Client: The target is a TPM domain-containing protein from Alcaligenaceae: MAGNKLINSLGITQLSGVLIKRKYFNDRAVAELESYIRESETKHKAELVVAIETLPPSGQTLSQERALEVFGRLRVWDTPLNSGVLLYINLSVRTIEIIADRGIEVSNASWQSVCSGISTHFAQKQYMIGLKKGIEEITELLAENHMEDIENPEENRLSNKPHFL

The starting nanobody, numbered sequentially along the chain: EVQLQESGGGLVQAGGSLRLSCAASGRTSRITSYGWFRQAPGKEREFVAEIFLLLGGTYYADSVKGRFTISRDNAKNTVYLQMNSLKPEDTAVYYCAAERSYFGDALYWGQGTQVTVSS

Folding the sequences together gives this model.
Amino acid sequence: MAGNKLINSLGITQLSGVLIKRKYFNDRAVAELESYIRESETKHKAELVVAIETLPPSGQTLSQERALEVFGRLRVWDTPLNSGVLLYINLSVRTIEIIADRGIEVSNASWQSVCSGISTHFAQKQYMIGLKKGIEEITELLAENHMEDIENPEENRLSNKPHFL
Amino acid sequence: EVQLQESGGGLVQAGGSLRLSCAASGRTSRITSYGWFRQAPGKEREFVAEIFLLLGGTYYADSVKGRFTISRDNAKNTVYLQMNSLKPEDTAVYYCAAERSYFGDALYWGQGTQVTVSS
């Protein structure tokens, strides 16, 4: 029956993301990610938010559209210098998006390169390695290419914990 | 504009150790990471280890994890690969690599150093 095929497909996809989270993102791994995000923010003036979603996007929502929704939902826009950056990851469909607010002067090509590097590691089931390398590369881009003048940027307004959705 | 010089390769018996060095010179100020790669005869070059300079993260291929350690001497612009418990399958030419700015085309390679592990 067509309904059973759709339900089984969605269930398989949903199970894949949940299983990846259970296997690779235990409490120690999550604490390590939080430490990387916190250390990253000592090297630049942006606010880095990492969001990891385990369920597939509903309907035909594109990964970039979902990342923009998450950017709004997690209030990544709520920074005094428009300096929020979201790294959005969907484990079930293996998509990676980076959304940067308008105070960040890093090219889309640079962000796409970071996402591509993470995706390569994810294809090899190297989830934590890929994320940590991605955070290091984002940090370098923010430290070197943050071109807007910022007079008093020292408040961290966003959570350093990775967000599981 | 970045020059990398490997040293420390040689012949060693299985179970032994070697320490490779890679000295960086030239325009090193924007290097973001150093890495070691290796290439055995008839095989593709494969990742071995990497160290990121800004956050200090280290990363290893599964085949060498627990046996190899990458480290760096900040004062000397030198990166090391300590190779312990060597196996014949570790026999390869080992290459130092450096990346500037971010992931992409700014990748520099040394000329390589031969490591041969005899049984």
């Amino acid at each position: 029956m067509a309904g059973n095929k759709l339900i089984n497909s969605l269930g398989i996809t949903q199970l894949s993301g949940v299983l990846i989270k259970r296997k690779y993102f235990n409490d120690r791994a999550v604490a390590e990610l939080e430490s990387y995000i916190r250390e990253s923010e000592t090297k630049h003036k942006a606010e880095l938010v990492v969001a990891i979603e385990t369920l597939p996007p509903s309907g035909q929502t594109l990964s970039q559209e979902r990342a923009l929704e998450v950017f709004g939902r997690l209030r990544v826009w709520d920074t005094p210098l428009n300096s929020g950056v979201l790294l959005y990851i969907n484990l079930s469909v293996r998509t990676i998006e980076i959304i940067a607010d308008r105070g960040i002067e890093v090219s889309n090509a640079s962000w796409q390169s970071v996402c591509s590097g993470i995706s390569t590691h994810f294809a090899q089931k190297q989830y934590m390695i890929g994320l940590k390398k991605g955070i290091e590369e984002i940090t370098e881009l923010l430290a070197e290419n943050h071109m807007e003048d910022i007079e008093n940027p020292e408040e961290n307004r966003l959570s350093n914990k990775p967000h599981f959705l | 504009e970045v020059q990398l010089q490997e040293s420390g390769g040689g012949l060693v018996q299985a179970g032994g150790s070697l320490r490779l060095s890679c000295a960086a010179s030239g325009r090193t100020s924007r290097i973001t990471s150093y890495g070691w790669f290796r290439q055995a005869p008839g095989k593709e070059r494969e990742f071995v280890a990497e160290i990121f300079l800004l956050l200090g993260g280290t990363y290893y291929a599964d085949s060498v994890k627990g046996r190899f350690t990458i480290s760096r001497d900040n004062a000397k612009n030198t990166v090391y690969l300590q190779m312990n418990s060597l196996k014949p399958e570790d026999t390869a030419v080992y290459y130092c690599a450096a990346e500037r700015s971010y992931f992409g085309d700014a990748l520099y390679w040394g000329q390589g150093t031969q490591v041969t592990v005899s049984s």

Consultant: All structures and outcomes here come from a structure prediction model, with no binding measured.

Client: What does S101N do, in the binder's CDR3?

Consultant: It underperforms the starting design in silico. S101 only grazes the target's E144, and with asparagine the model cannot place the binder with confidence. So faint a contact does little to explain the loss.

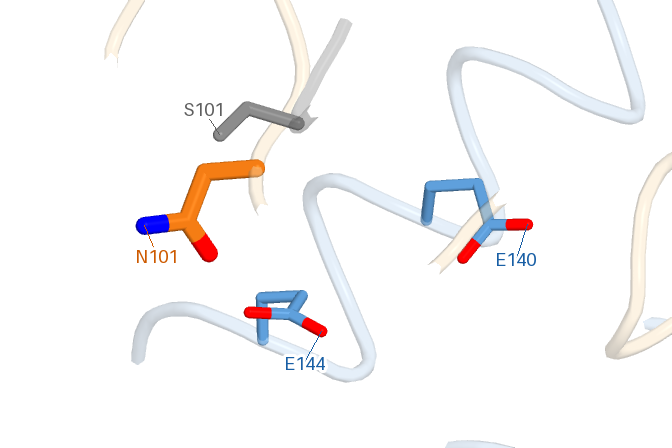
S101N beside target E140 and E144, with the old side chain gray, the new one orange and target residues blue. Only one of the repeated predictions is pictured each time, with dashes for its possible hydrogen bonds; the text counts only contacts that most of the models share.

Client: And Y59H, in CDR2?

Consultant: This also underperforms in silico. The binder's Y59 hydrogen-bonds to target Y36 and rests against I129 and K133. Histidine gives no reliable pose, perhaps because its smaller ring cannot both cover that surface and reach Y36.

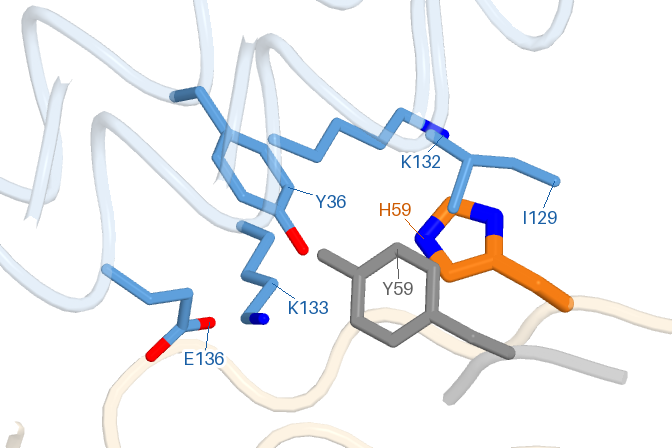
Y59H with target Y36, I129, K132, K133 and E136.

Client: What about G57S in CDR2 with Y102W in CDR3?

Consultant: The pair underperforms in silico. In the starting binder, G57 makes a backbone hydrogen bond to target E136, and Y102 lies against target S113. Both mutations add bulk and the placement becomes uncertain, but this round cannot separate their effects.

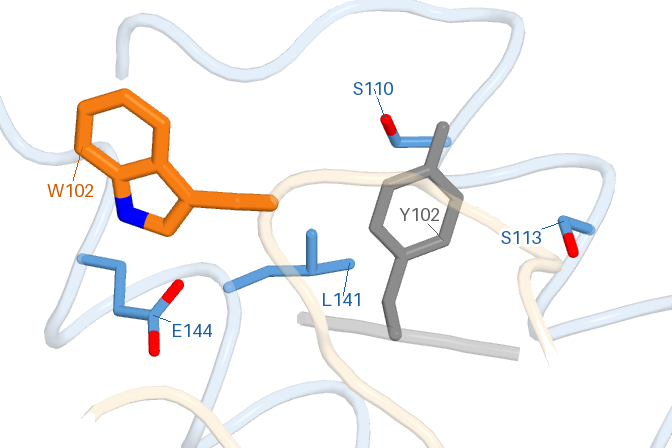
Y102W laid onto the earlier pose, with target S110, S113, L141 and E144.

Client: Suppose L55D, in CDR2, is combined with Y102G.

Consultant: In silico, that underperforms the start. The binder's L55 nestles among target Y36, E39, K43 and E136, so aspartate would put a negative charge near glutamates. Glycine removes the ring that meets target S113. Either could explain why no dependable pose emerges.

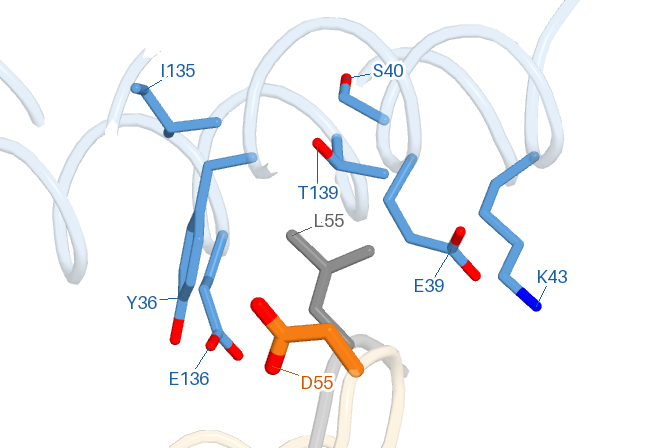
L55D laid onto the earlier pose, with target Y36, E39, S40, K43, I135, E136 and T139.

Client: How do G56N in CDR2 and G104S in CDR3 fare together?

Consultant: They underperform in silico. The binder's G56 just brushes target E136, and G104 has no consistent contact, so the contacts don't explain why the pose becomes uncertain. Glycine permits unusual backbone angles, so loop shape may be involved.

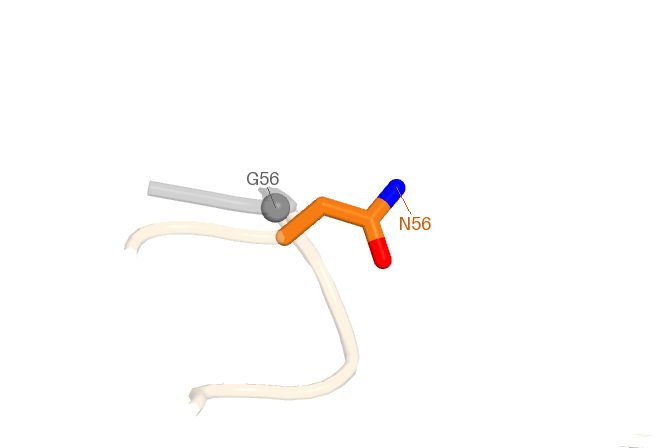
G56N, with no target residue close enough to be drawn.

Client: What happens with R30G, in CDR1, plus L55G?

Consultant: The variant underperforms in silico, so the start remains the best design so far. Gone are the binder's R30 salt bridge to target E144 and the leucine that fits against target Y36, E39, K43 and E136. The model finds no convincing pose, and either deletion could be responsible.

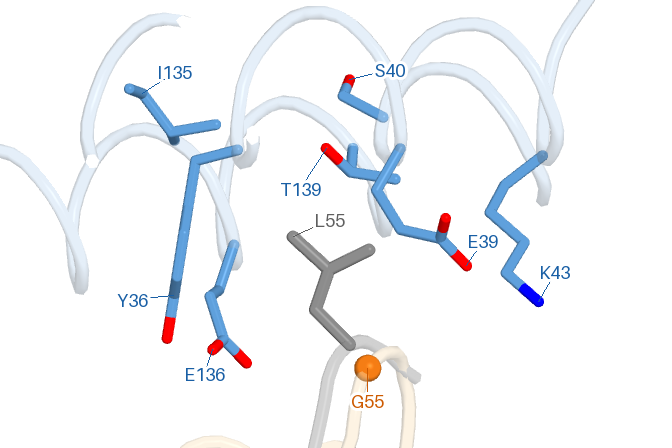
L55G laid onto the earlier pose, with target Y36, E39, S40, K43, I135, E136 and T139.

Client: And L54Q alone, in CDR2?

Consultant: Glutamine underperforms leucine in silico. The binder's L54 sits against target K43, T139 and E140, whereas Q54 yields no trustworthy placement. Although those neighbors are polar, their carbon portions probably suit a nonpolar partner.

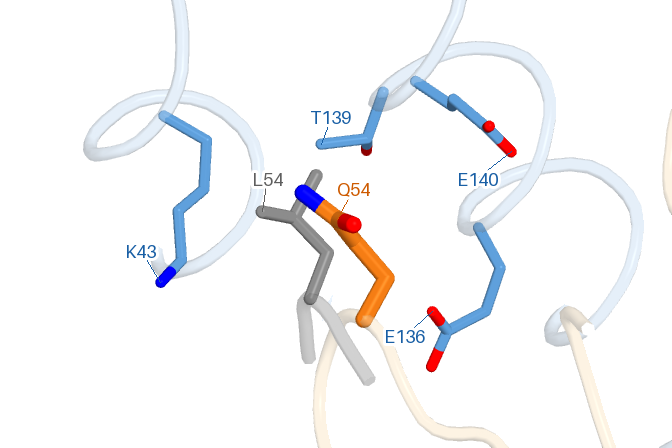
L54Q with target K43, E136, T139 and E140.

Client: This round pairs E99R with G104Q, both in CDR3.

Consultant: Together they outperform the start in silico and become the best design so far. Neither original residue keeps a contact with the target. R99 now grazes target E137, while Q104 still has no regular partner. Swapping negative for positive charge near a glutamate plausibly helps, but neither mutation is tested alone.

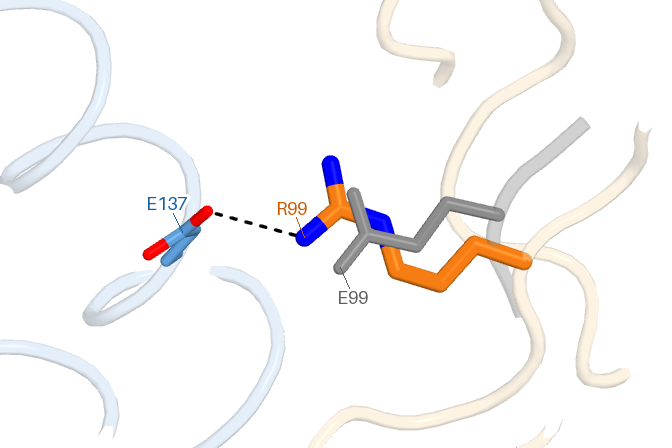
E99R with target E137.

Client: On that design, what does G57S do by itself?

Consultant: It underperforms by a wide margin in silico. The binder's G57 offers its backbone to target E136, and serine leaves the pose unresolved. This mutation is therefore damaging even without Y102W, possibly because the tight approach leaves little room for a side chain.

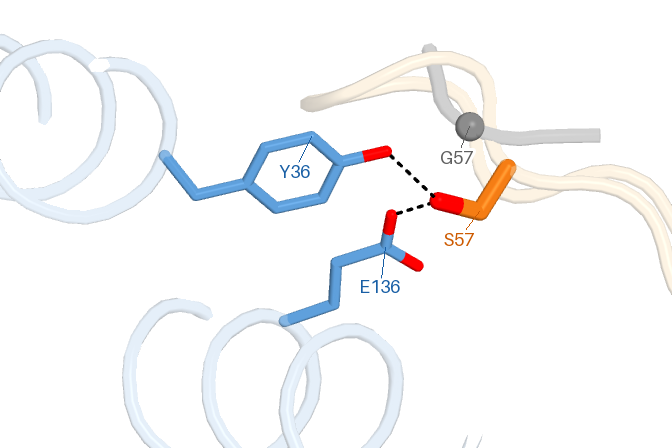
G57S with target Y36 and E136.

Client: What about S101L?

Consultant: It far outperforms the best design so far in silico and is carried forward. Where serine barely reached target E144, leucine settles against E140, L141 and E144. The binder's Y59 gains a hydrogen bond to target E136, and Y102 gains one to N145 while losing its packing against E137. Since polar asparagine fared poorly here, nonpolar contact with this helix is the likely benefit.

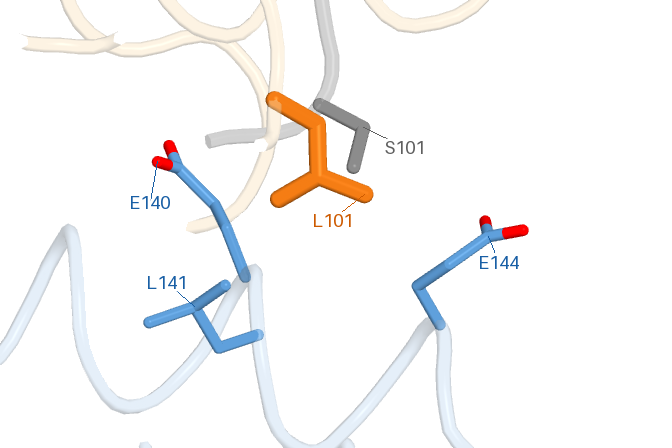
S101L with target E140, L141 and E144.

Client: And adding D105N, in CDR3?

Consultant: In silico, it outperforms the S101L design and becomes the best design so far. Aspartate only skimmed target S113, whereas asparagine hydrogen-bonds to it. The amide can donate hydrogen bonds and removes a negative charge near an acidic surface, and both may help.

Elsewhere, the binder's T32 in CDR1 gains a hydrogen bond to target E140, and L55 gains a backbone one to E136. Y59 picks up contact with I129 but loses its bond to E136, while L101 gives up packing against E140 and E144.

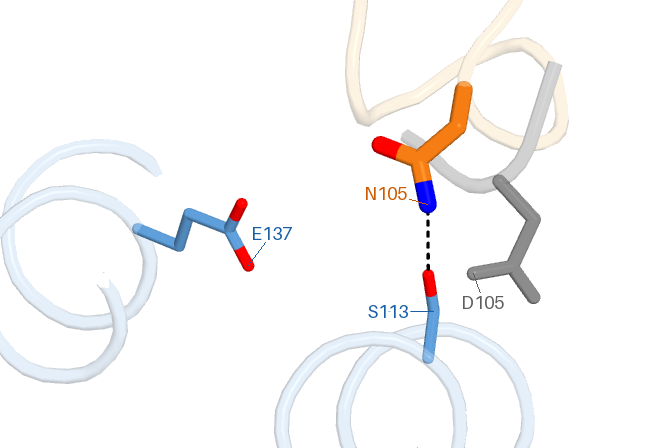
D105N with target S113 and E137.

Client: How does G56E compare?

Consultant: It underperforms heavily in silico. Like glycine, glutamate hardly touches target E136. The binder's L101 regains contact with target E140, but the hydrogen bonds from T32 to E140 and N105 to S113 disappear, as does Y59's contact with I129. Charge repulsion may contribute, though the earlier result with neutral G56N, paired with G104S, is also consistent with the loop needing glycine.

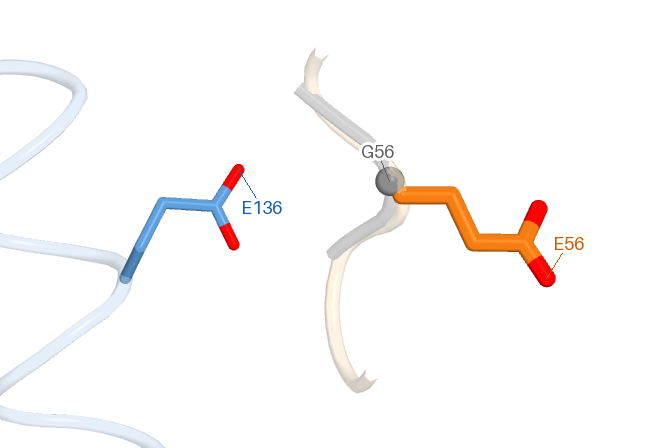
G56E with target E136.

Client: What is the result of Y59D?

Consultant: The variant greatly underperforms the best design so far in silico. There, the binder's Y59 hydrogen-bonds to target Y36 and spreads across I129, K132 and K133. Aspartate gives no reliable pose despite the nearby lysines. Taken with histidine, this suggests that tyrosine's size and reach matter more than charge pairing.

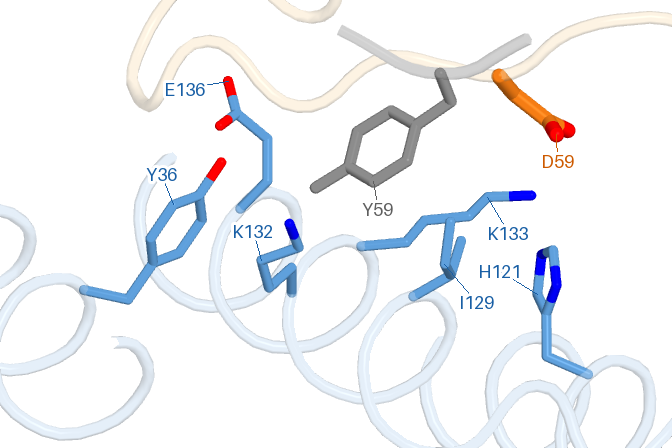
Y59D with target Y36, H121, I129, K132, K133 and E136.

Client: And F52L with G57A, both in CDR2?

Consultant: That combination substantially underperforms in silico. The binder's F52 covers target K133 and E136, while leucine keeps only K133. Alanine touches target Y36 in place of glycine's backbone bond to E136, and the binder shifts.

Its R30 now packs against target E144, L101 meets E140, and L54 makes a backbone bond to E136. However, the hydrogen bonds from T32 to E140 and Y59 to Y36 are lost, along with L55's contact with T139. Crowding at position 57 would fit the serine result, but the smaller residue at 52 may share the blame.

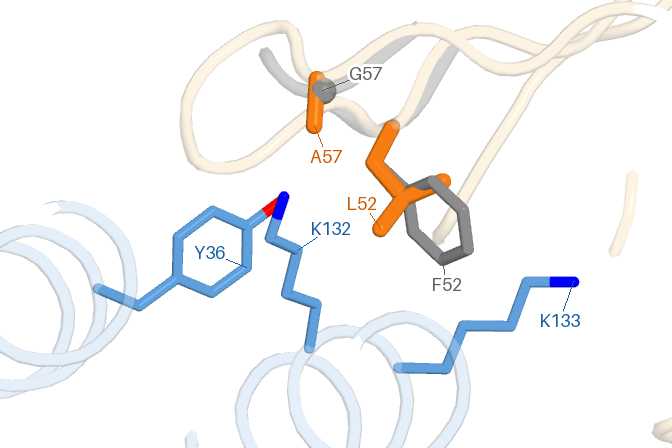
F52L and G57A, with the old binder laid onto the new pose and target Y36, K132 and K133 drawn.

Client: What about E50W, in CDR2, with L101R?

Consultant: In silico, it underperforms by a large margin. The binder's E50 forms a salt bridge with target K133, which tryptophan cannot make. L101, now resting against target E137 and L141, is replaced by a long, charged side chain. The pose becomes uncertain, and the two effects cannot be disentangled.

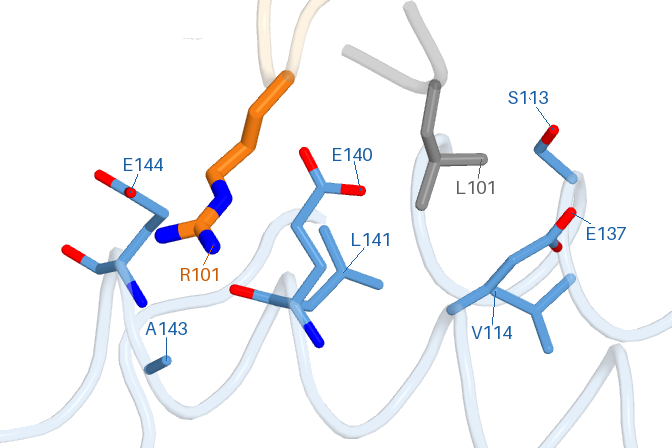
L101R laid onto the earlier pose, with target S113, V114, E137, E140, L141, A143 and E144.

Client: Which design is best overall?

Consultant: The one carrying E99R, S101L, G104Q and D105N. It far outperforms the start in silico, with a confidently predicted interface: EVQLQESGGGLVQAGGSLRLSCAASGRTSRITSYGWFRQAPGKEREFVAEIFLLLGGTYYADSVKGRFTISRDNAKNTVYLQMNSLKPEDTAVYYCAARRLYFQNALYWGQGTQVTVSS

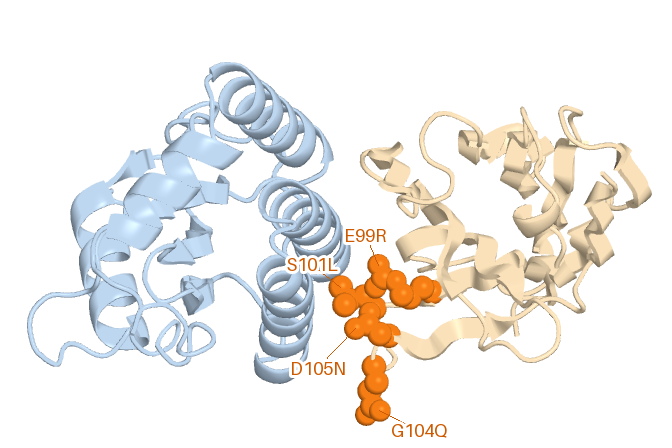
The whole final complex, with the target pale blue, the binder pale orange and side chains that differ from the start as orange spheres.

Client: So what does this target want from a binder?

Consultant: The predictions favor nonpolar side chains laid against its helices, supported by matched charges. In the binder's CDR2, that means leucine at 54 against target T139 and E140, and leucine at 55 among Y36, E39, K43 and E136. The binder's F52 covers K133 and E136, while Y59 bonds to Y36 and spans I129, K132 and K133. Glycine is favored at 57, where the backbone meets target E136, and also at 56.

In CDR3, the predictions favor leucine at 101 against target L141, the largest gain, and asparagine at 105 bonding to S113. The binder's Y102 lies along target E140, L141 and E144. In the final model, binder R30, E50 and R99 form salt bridges with target E144, K133 and E137, respectively, and binder T32 hydrogen-bonds to E140. The individual contributions of these charged residues, F52, L55 and Y102 remain uncertain, since they change only in pairs of mutations.

The predictions argue against replacing the CDR2 glycines, shrinking Y59, putting polar residues at 54 or 101, and probably adding negative charge near the target's glutamates.